# A helical minibinder against an S23 ribosomal protein

The target, an S23 ribosomal protein from Pseudomonadota: MSRSLQRKPEKITDLLIRQKVEDMIDYGYIALRQFPKSERHVLSAEIRQCMWSILRCVIKCNLARDKRAALLQLDVELNVLRSFLRRAMQYQFLQFKKFEHWSKLNDEIGRMIGGWIKSQSQASRGVR

The starting binder, 72 residues long: DEFTPEELDKILEKIIKVVKKGIKEGKLDKEEARNVKGITEAAYEEAIAAGSKKLEKYEALIKLLEIYENAN

Predicted complex (target, then binder):
């Protein structure tokens, strides 16, 4: 079977970080279904937009030549999401067990971002 | 919020699987090796703190990635 339109395999970082972000978004949509209807266009919308921004930032990191700025932006967006989730729990829109699971997914992503950021500072061979 | 040694070791197995696939496909260049080494080192540091009994696997992967990172 010919698949001349098939894209080349994704980068190793895509297979690690992007897939984990997609898993987090899938969980987030499940958890968001239980938010009050009154929040659909308020906090629920902010959280959805933030999750998609995180995925967009991962894609940008993989495509950018200078990844450092894109990685810092990704890290900021992840921390914004963490802040929204703490608020959702405080307002009792999000049960503690769901907050814990969602936070653990975000912590795994954050660890990979931190390691990726650190690897960019080790690129000292770019002495220009 | 802290990861157990078992959870960290599962993350390591995922990294190993993806790296092996990348080597087989010729996709582990110097830049990718550096990036994945950073990710692996972050997991390794947490595995040390968590008391993982598989630290040698982390170290072996890091050494392999260093070879690819430093290839001329």
């Amino acid at each position: 079977m010919s698949r001349s339109l098939q894209r080349k395999p994704e980068k190793i970082t895509d297979l690690l970080i992007r897939q984990k972000v997609e898993d987090m978004i899938d969980y987030g949509y499940i958890a968001l279904r239980q938010f009050p209807k009154s929040e659909r266009h308020v906090l629920s919308a902010e959280i959805r937009q933030c999750m998609w921004s995180i995925l967009r930032c991962v894609i940008k990191c993989n495509l950018a030549r200078d990844k450092r700025a894109a990685l810092l932006q990704l890290d900021v967006e992840l921390n914004v999401l963490r802040s929204f989730l703490r608020r959702a729990m405080q307002y009792q829109f999000l049960q503690f067990k769901k907050f814990e699971h969602w936070s653990k997914l975000n912590d795994e992503i954050g660890r990979m971002i931190g390691g990726w950021i650190k690897s960019q500072s080790q690129a000292s061979r770019g002495v220009r | 919020d802290e990861f157990t040694p078992e959870e960290l070791d599962k993350i390591l197995e995922k990294i190993i699987k993806v790296v092996k696939k990348g080597i087989k496909e010729g996709k582990l260049d110097k830049e990718e090796a550096r990036n994945v080494k950073g990710i692996t080192e972050a997991a390794y540091e947490e595995a040390i703190a968590a008391g993982s009994k598989k630290l040698e696997k982390y170290e072996a992967l890091i050494k392999l990635l260093e070879i690819y990172e430093n290839a001329n």

The site comprised the target's N-terminal loop and the helical stretch around I12 and L16, together with a charged helical face running from about E100 to A123. The binder met it through its own N-terminal loop, its first two helices and the loop between them. All structures and binding effects described here were computed, not measured. Each step made one substitution in the reference, meaning the best design up to that point.

## I to T at position 39

In the binder's second helix, I39 packed against target I17 and M112. The binder bearing threonine was predicted to hold the target far less well than the reference, and the substitution was dropped. No reliable pose emerged, so its contacts could not be read. A smaller, more polar side chain was probably a poor match for these nonpolar partners.

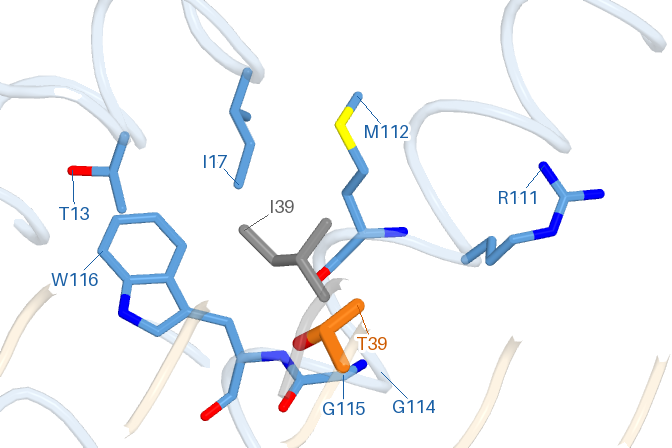
I to T at position 39, overlaid on the earlier pose near target I17, M112 and W116, with the old side chain gray, the new one orange and target residues blue. In every panel, a dashed line is a polar contact in that particular model; the text follows the consensus of the predictions, so the two can differ.

## K to Q at position 21

K21, in the binder's first helix, had no persistent contact with the target. With glutamine, the binder appeared in the model to bind more tightly, and it became the reference. Q21 made no lasting contact either. Elsewhere, binder E32 gained a hydrogen bond to target T13 and binder R34 left target S119, but the contacts offered no direct explanation.

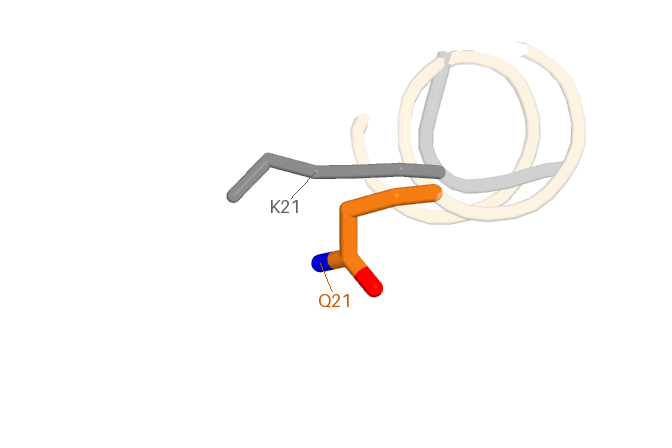
K to Q at position 21, with no target residue close enough to draw.

## D to M at position 1

The binder's N-terminal D1 lay near the like charge of target E100. Predicted affinity following the change to methionine turned out much higher, and the substitution was carried forward. M1 packed against target E100, S103 and K104 and formed a backbone hydrogen bond with D107. The gain plausibly came from both relieving repulsion and laying a flexible, nonpolar side chain along the target helix.

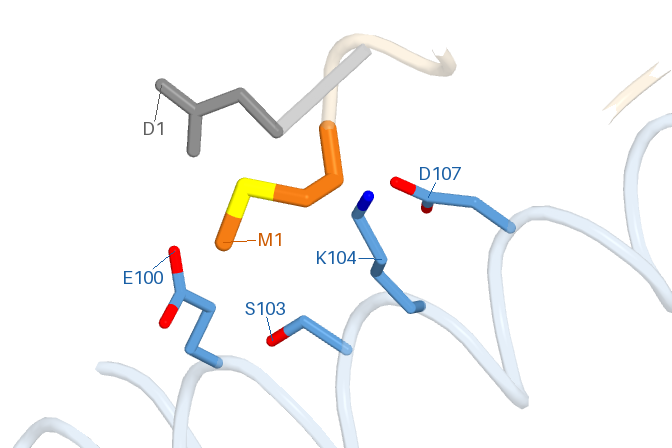
D to M at position 1, beside target E100, S103, K104 and D107.

## E to V at position 7

E7, in the binder's first helix, formed a salt bridge with target K104. The valine variant was predicted to bind far more weakly than the reference and was discarded. V7 found no stable partner, and the backbone hydrogen bond between binder E2 and K104 also disappeared. The lost charge pair had probably helped secure this end of the binder.

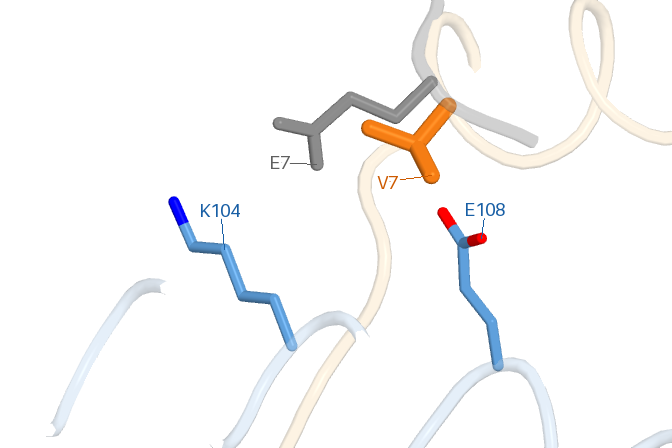
E to V at position 7, near target K104 and E108.

## E to K at position 2

E2, in the binder's N-terminal loop, made a backbone hydrogen bond with target K104. With lysine, modelled binding was tighter, and this design became the reference. K2 kept the same bond and added nothing, while binder V18 lost its packing on target I12. Reversing the charge may have suited the target's acidic E100 and D107 at long range, but no contact demonstrated this.

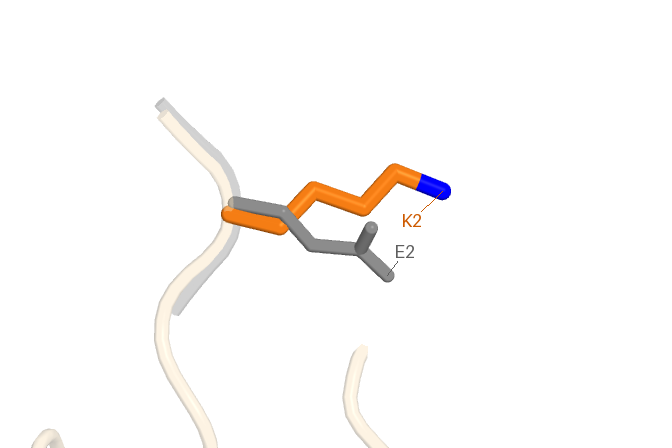
E to K at position 2, with no target residue within drawing range.

## E to Q at position 66

E66 sat in the binder's third helix, without a regular partner on the target. Computed affinity after the change to glutamine was essentially unchanged, and the reference stayed. Q66 also remained out of contact, so the charge here seemed to matter little.

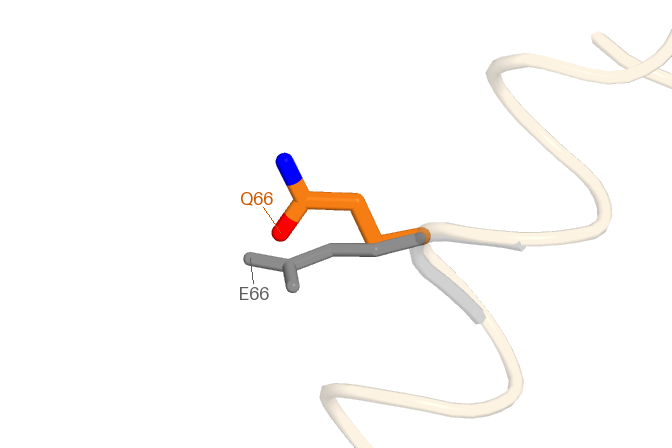
E to Q at position 66, with no target residue near enough to show.

## K to V at position 27

In the loop after the binder's first helix, K27 packed against target E10. The binder bearing valine was expected to hold the target less well than the reference and was set aside. V27 only grazed E10. A short, branched side chain presumably lacked lysine's reach, and it offered no positive charge to the acidic neighbour.

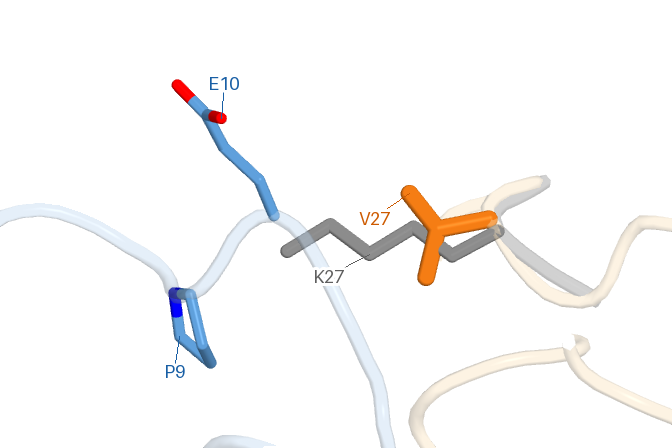
K to V at position 27, beside target P9 and E10.

## G to S at position 38

G38, in the binder's second helix, lay in faint contact with target G115, W116 and S119. With serine, the binder was predicted to bind less tightly, and glycine was retained. S38 packed on G115 and S119, but binder N35 lost its packing on target W116 and its hydrogen bond to Q120. Where helices approach this closely, even a small side chain may displace more useful contacts.

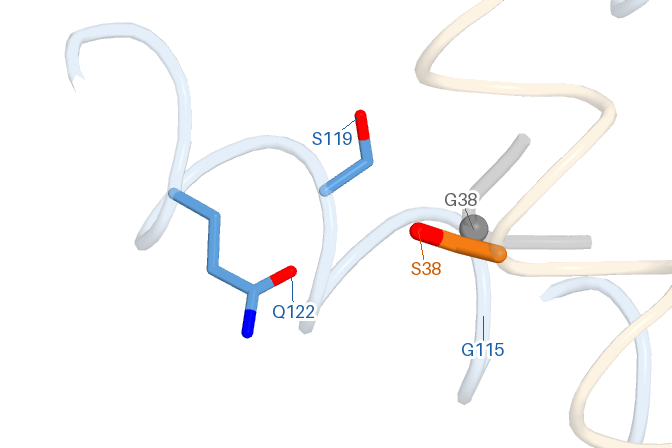
G to S at position 38, facing target G115, S119 and Q122.

## I to L at position 11

I11, in the binder's first helix, packed against target E108. Predicted affinity with leucine turned out much lower, and the substitution was rejected. L11 merely brushed target E108, R111 and M112. The two isomers are similarly hydrophobic, so the different branching probably spoiled the fit.

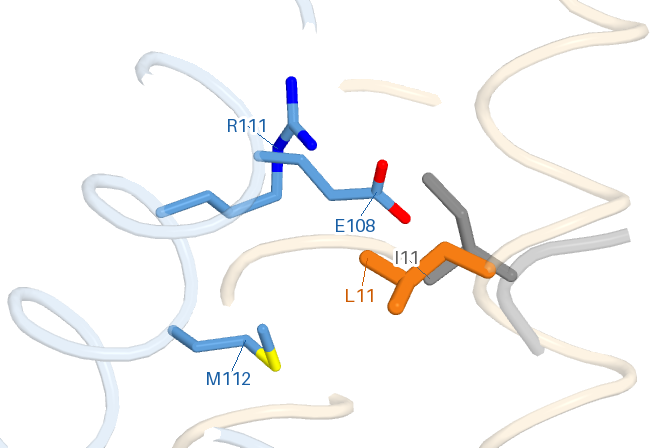
I to L at position 11, near target E108, R111 and M112.

## I to Q at position 11

The same binder isoleucine, resting on target E108, was next replaced by glutamine. This variant was predicted to hold the target better than the reference and took its place. Q11 preserved the packing on E108 and added a hydrogen bond to target R111, although binder K2 lost its backbone bond to K104. A neutral amide apparently suited a spot flanked by opposite charges.

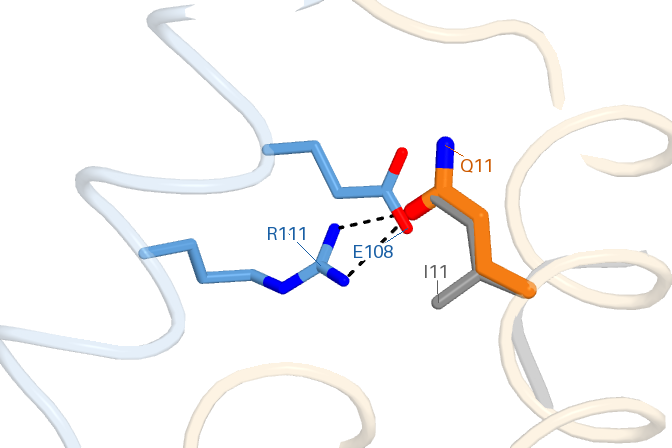
I to Q at position 11, beside target E108 and R111.

## N to H at position 70

N70, near the end of the binder's third helix, made no sustained contact with the target. With histidine, the binder appeared in the model to bind about as tightly, and asparagine stayed. H70 found no steady partner either, consistent with a position outside the working interface.

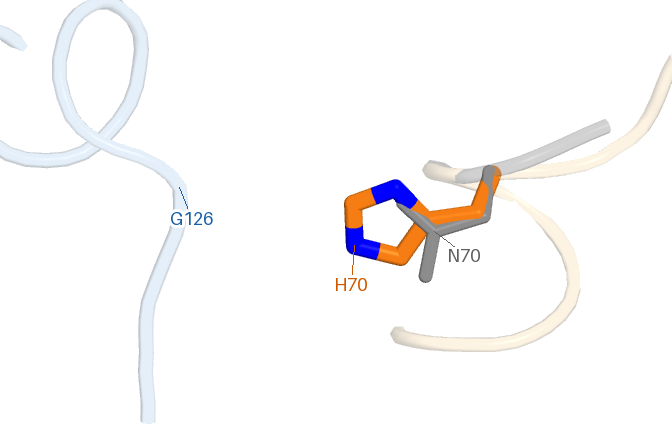
N to H at position 70, with target G126.

## I to V at position 15

I15, in the binder's first helix, packed against target L16. Computed affinity following the change to valine was about the same, and the reference stood. V15 still reached L16, which suggested that this hydrophobic contact did not depend on isoleucine's extra carbon.

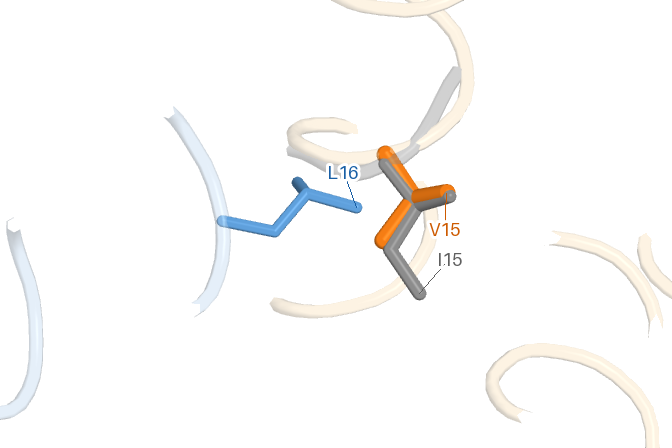
I to V at position 15, next to target L16.

## E to Y at position 7

Binder E7, still paired with target K104, was exchanged for tyrosine. The resulting binder was predicted to hold the target far less well than the reference and was not kept. Y7 packed on target K104 and E108 and hydrogen-bonded to E108, yet the salt bridge was gone. Together with the valine result, this pointed to the negative charge as the important feature, one that added packing did not replace.

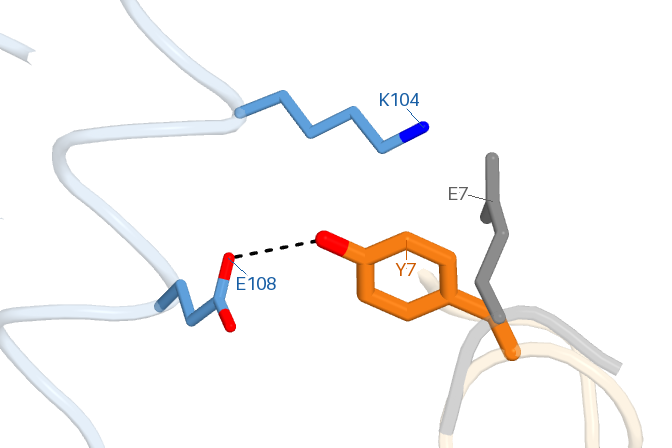
E to Y at position 7, beside target K104 and E108.

## L to I at position 28

L28, in the loop between the binder's first two helices, packed against target I12. With isoleucine, modelled binding was about as tight, and leucine remained. I28 maintained the packing, although neighbouring binder K27 lost its contacts with target E10. Either isomer seemed able to cover this nonpolar spot.

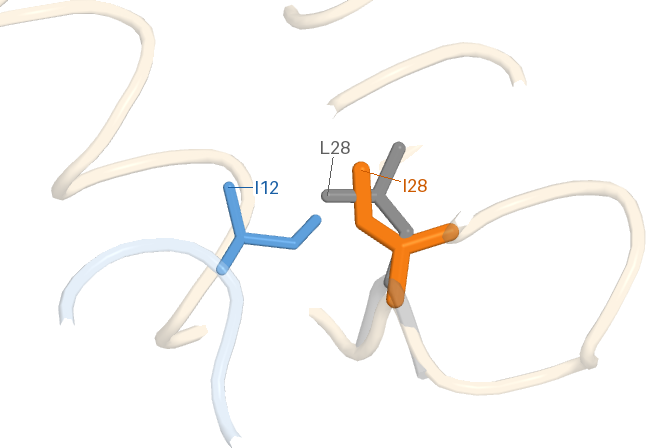
L to I at position 28, against target I12.

## Q to R at position 11

Binder Q11 packed on target E108 and hydrogen-bonded to R111. Predicted affinity with arginine turned out much lower, so glutamine was retained. R11 kept the packing and formed a salt bridge with E108, but the bond to R111 vanished, as did binder A42's packing on that residue. A bulky cation beside the target's own arginine probably cost more than the new charge pair returned.

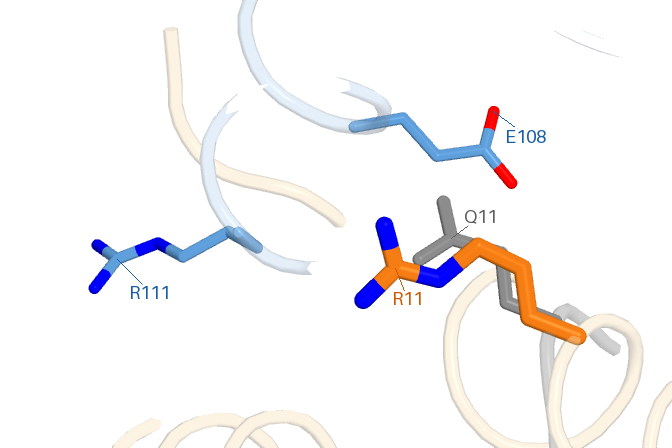
Q to R at position 11, near target E108 and R111.

## K to E at position 14

K14, in the binder's first helix, made only glancing contact with target L15 and L16. The binder bearing glutamate was predicted to bind about as well as the reference and was not adopted. E14 formed a salt bridge with target K20 but also came near the like charge of target E108. Attraction and repulsion may have cancelled.

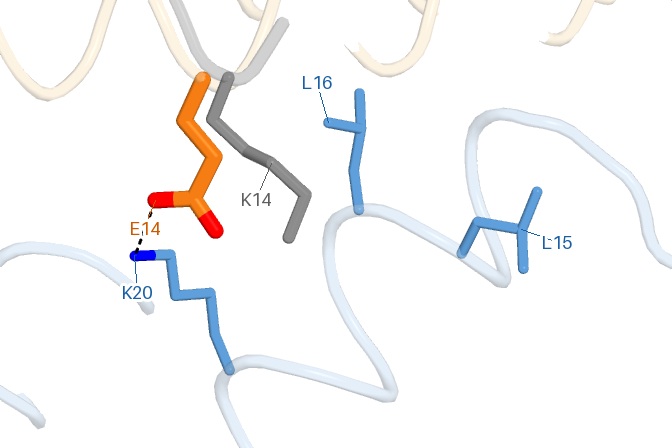
K to E at position 14, near target L15, L16 and K20.

## E to K at position 32

E32, in the binder's second helix, packed on target K11 and hydrogen-bonded to the backbone of I12 and T13, with a further bond to T13. With lysine, the binder appeared in the model to bind far less tightly, and the substitution was discarded. K32 packed on K11 and I12 but made none of those bonds, and binder K27 lost its hold on target E10. A carboxylate can accept hydrogen bonds from exposed backbone amides at the start of a helix, whereas lysine cannot, which likely explained the loss.

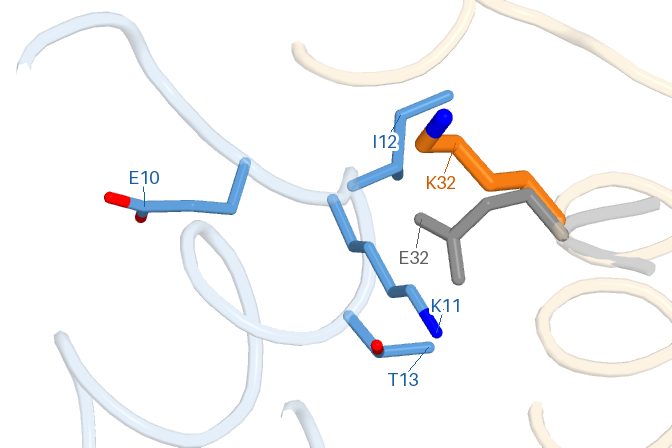
E to K at position 32, beside target E10, K11, I12 and T13.

## I to S at position 39

In the current reference, binder I39 packed against target M112. Computed affinity following the change to serine was much lower, and isoleucine stayed. S39 scarcely reached target R111, M112 and G115, while binder N35 lost its hydrogen bonds to W116 and Q120. As with threonine, a small polar residue seemed unable to fill this hydrophobic space.

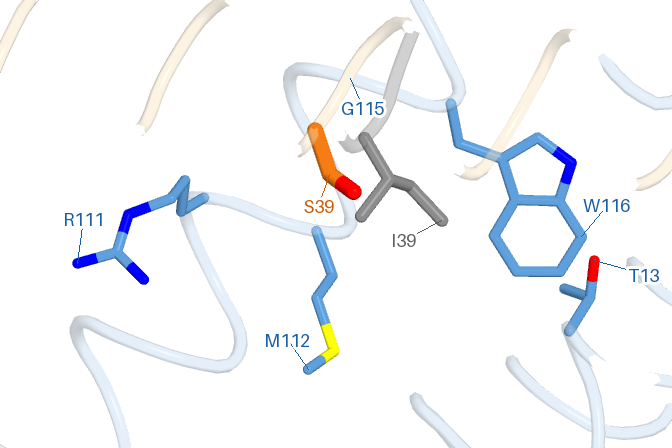
I to S at position 39, among target T13, R111, M112, G115 and W116.

## R to N at position 34

R34, in the binder's second helix, packed against target A123. The asparagine variant was predicted to hold the target about as well as the reference, which remained in place. N34 gave up that packing and hydrogen-bonded to the backbone of target S119, apparently an even trade at the edge of the site.

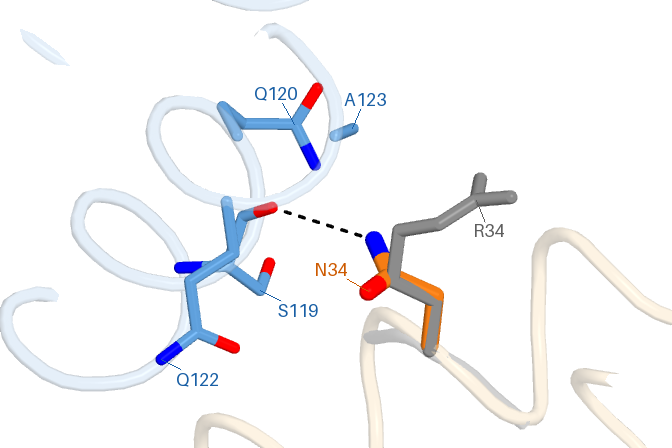
R to N at position 34, near target S119, Q120, Q122 and A123.

## The final design and what the target asks of a binder

The best design overall: MKFTPEELDKQLEKIIKVVKQGIKEGKLDKEEARNVKGITEAAYEEAIAAGSKKLEKYEALIKLLEIYENAN

It carried D to M at position 1, E to K at position 2, I to Q at position 11 and K to Q at position 21. Its interface was modelled with confidence, and it was predicted to bind far better than the starting binder.

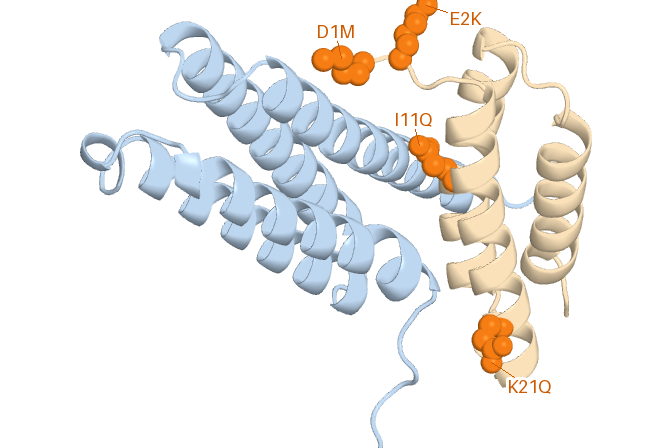
The whole final complex, with the target pale blue, the binder pale orange and the side chains that differ from the start as orange spheres.

Along the target's charged helix, the predictions favored methionine over aspartate at binder position 1, an acid at 7 to pair with target K104, and a neutral amide at 11 to meet target E108 and R111. Position 39 called for a bulky hydrophobic side chain against target M112, with glycine at 38 allowing close approach. At the target's N-terminal end, they favored glutamate at binder position 32 to accept hydrogen bonds from I12 and T13, and lysine at 27 beside E10. Binder positions 15 and 28 tolerated conservative hydrophobic exchanges, while K2 and Q21 were preferred for reasons the contacts left unclear.

The predictions argued against removing the acid at binder position 7 or reversing it at 32, and against leucine or arginine at 11, valine at 27, serine at 38 and small polar residues at 39. A new contact did not improve predicted binding when it came at the expense of a better matched one.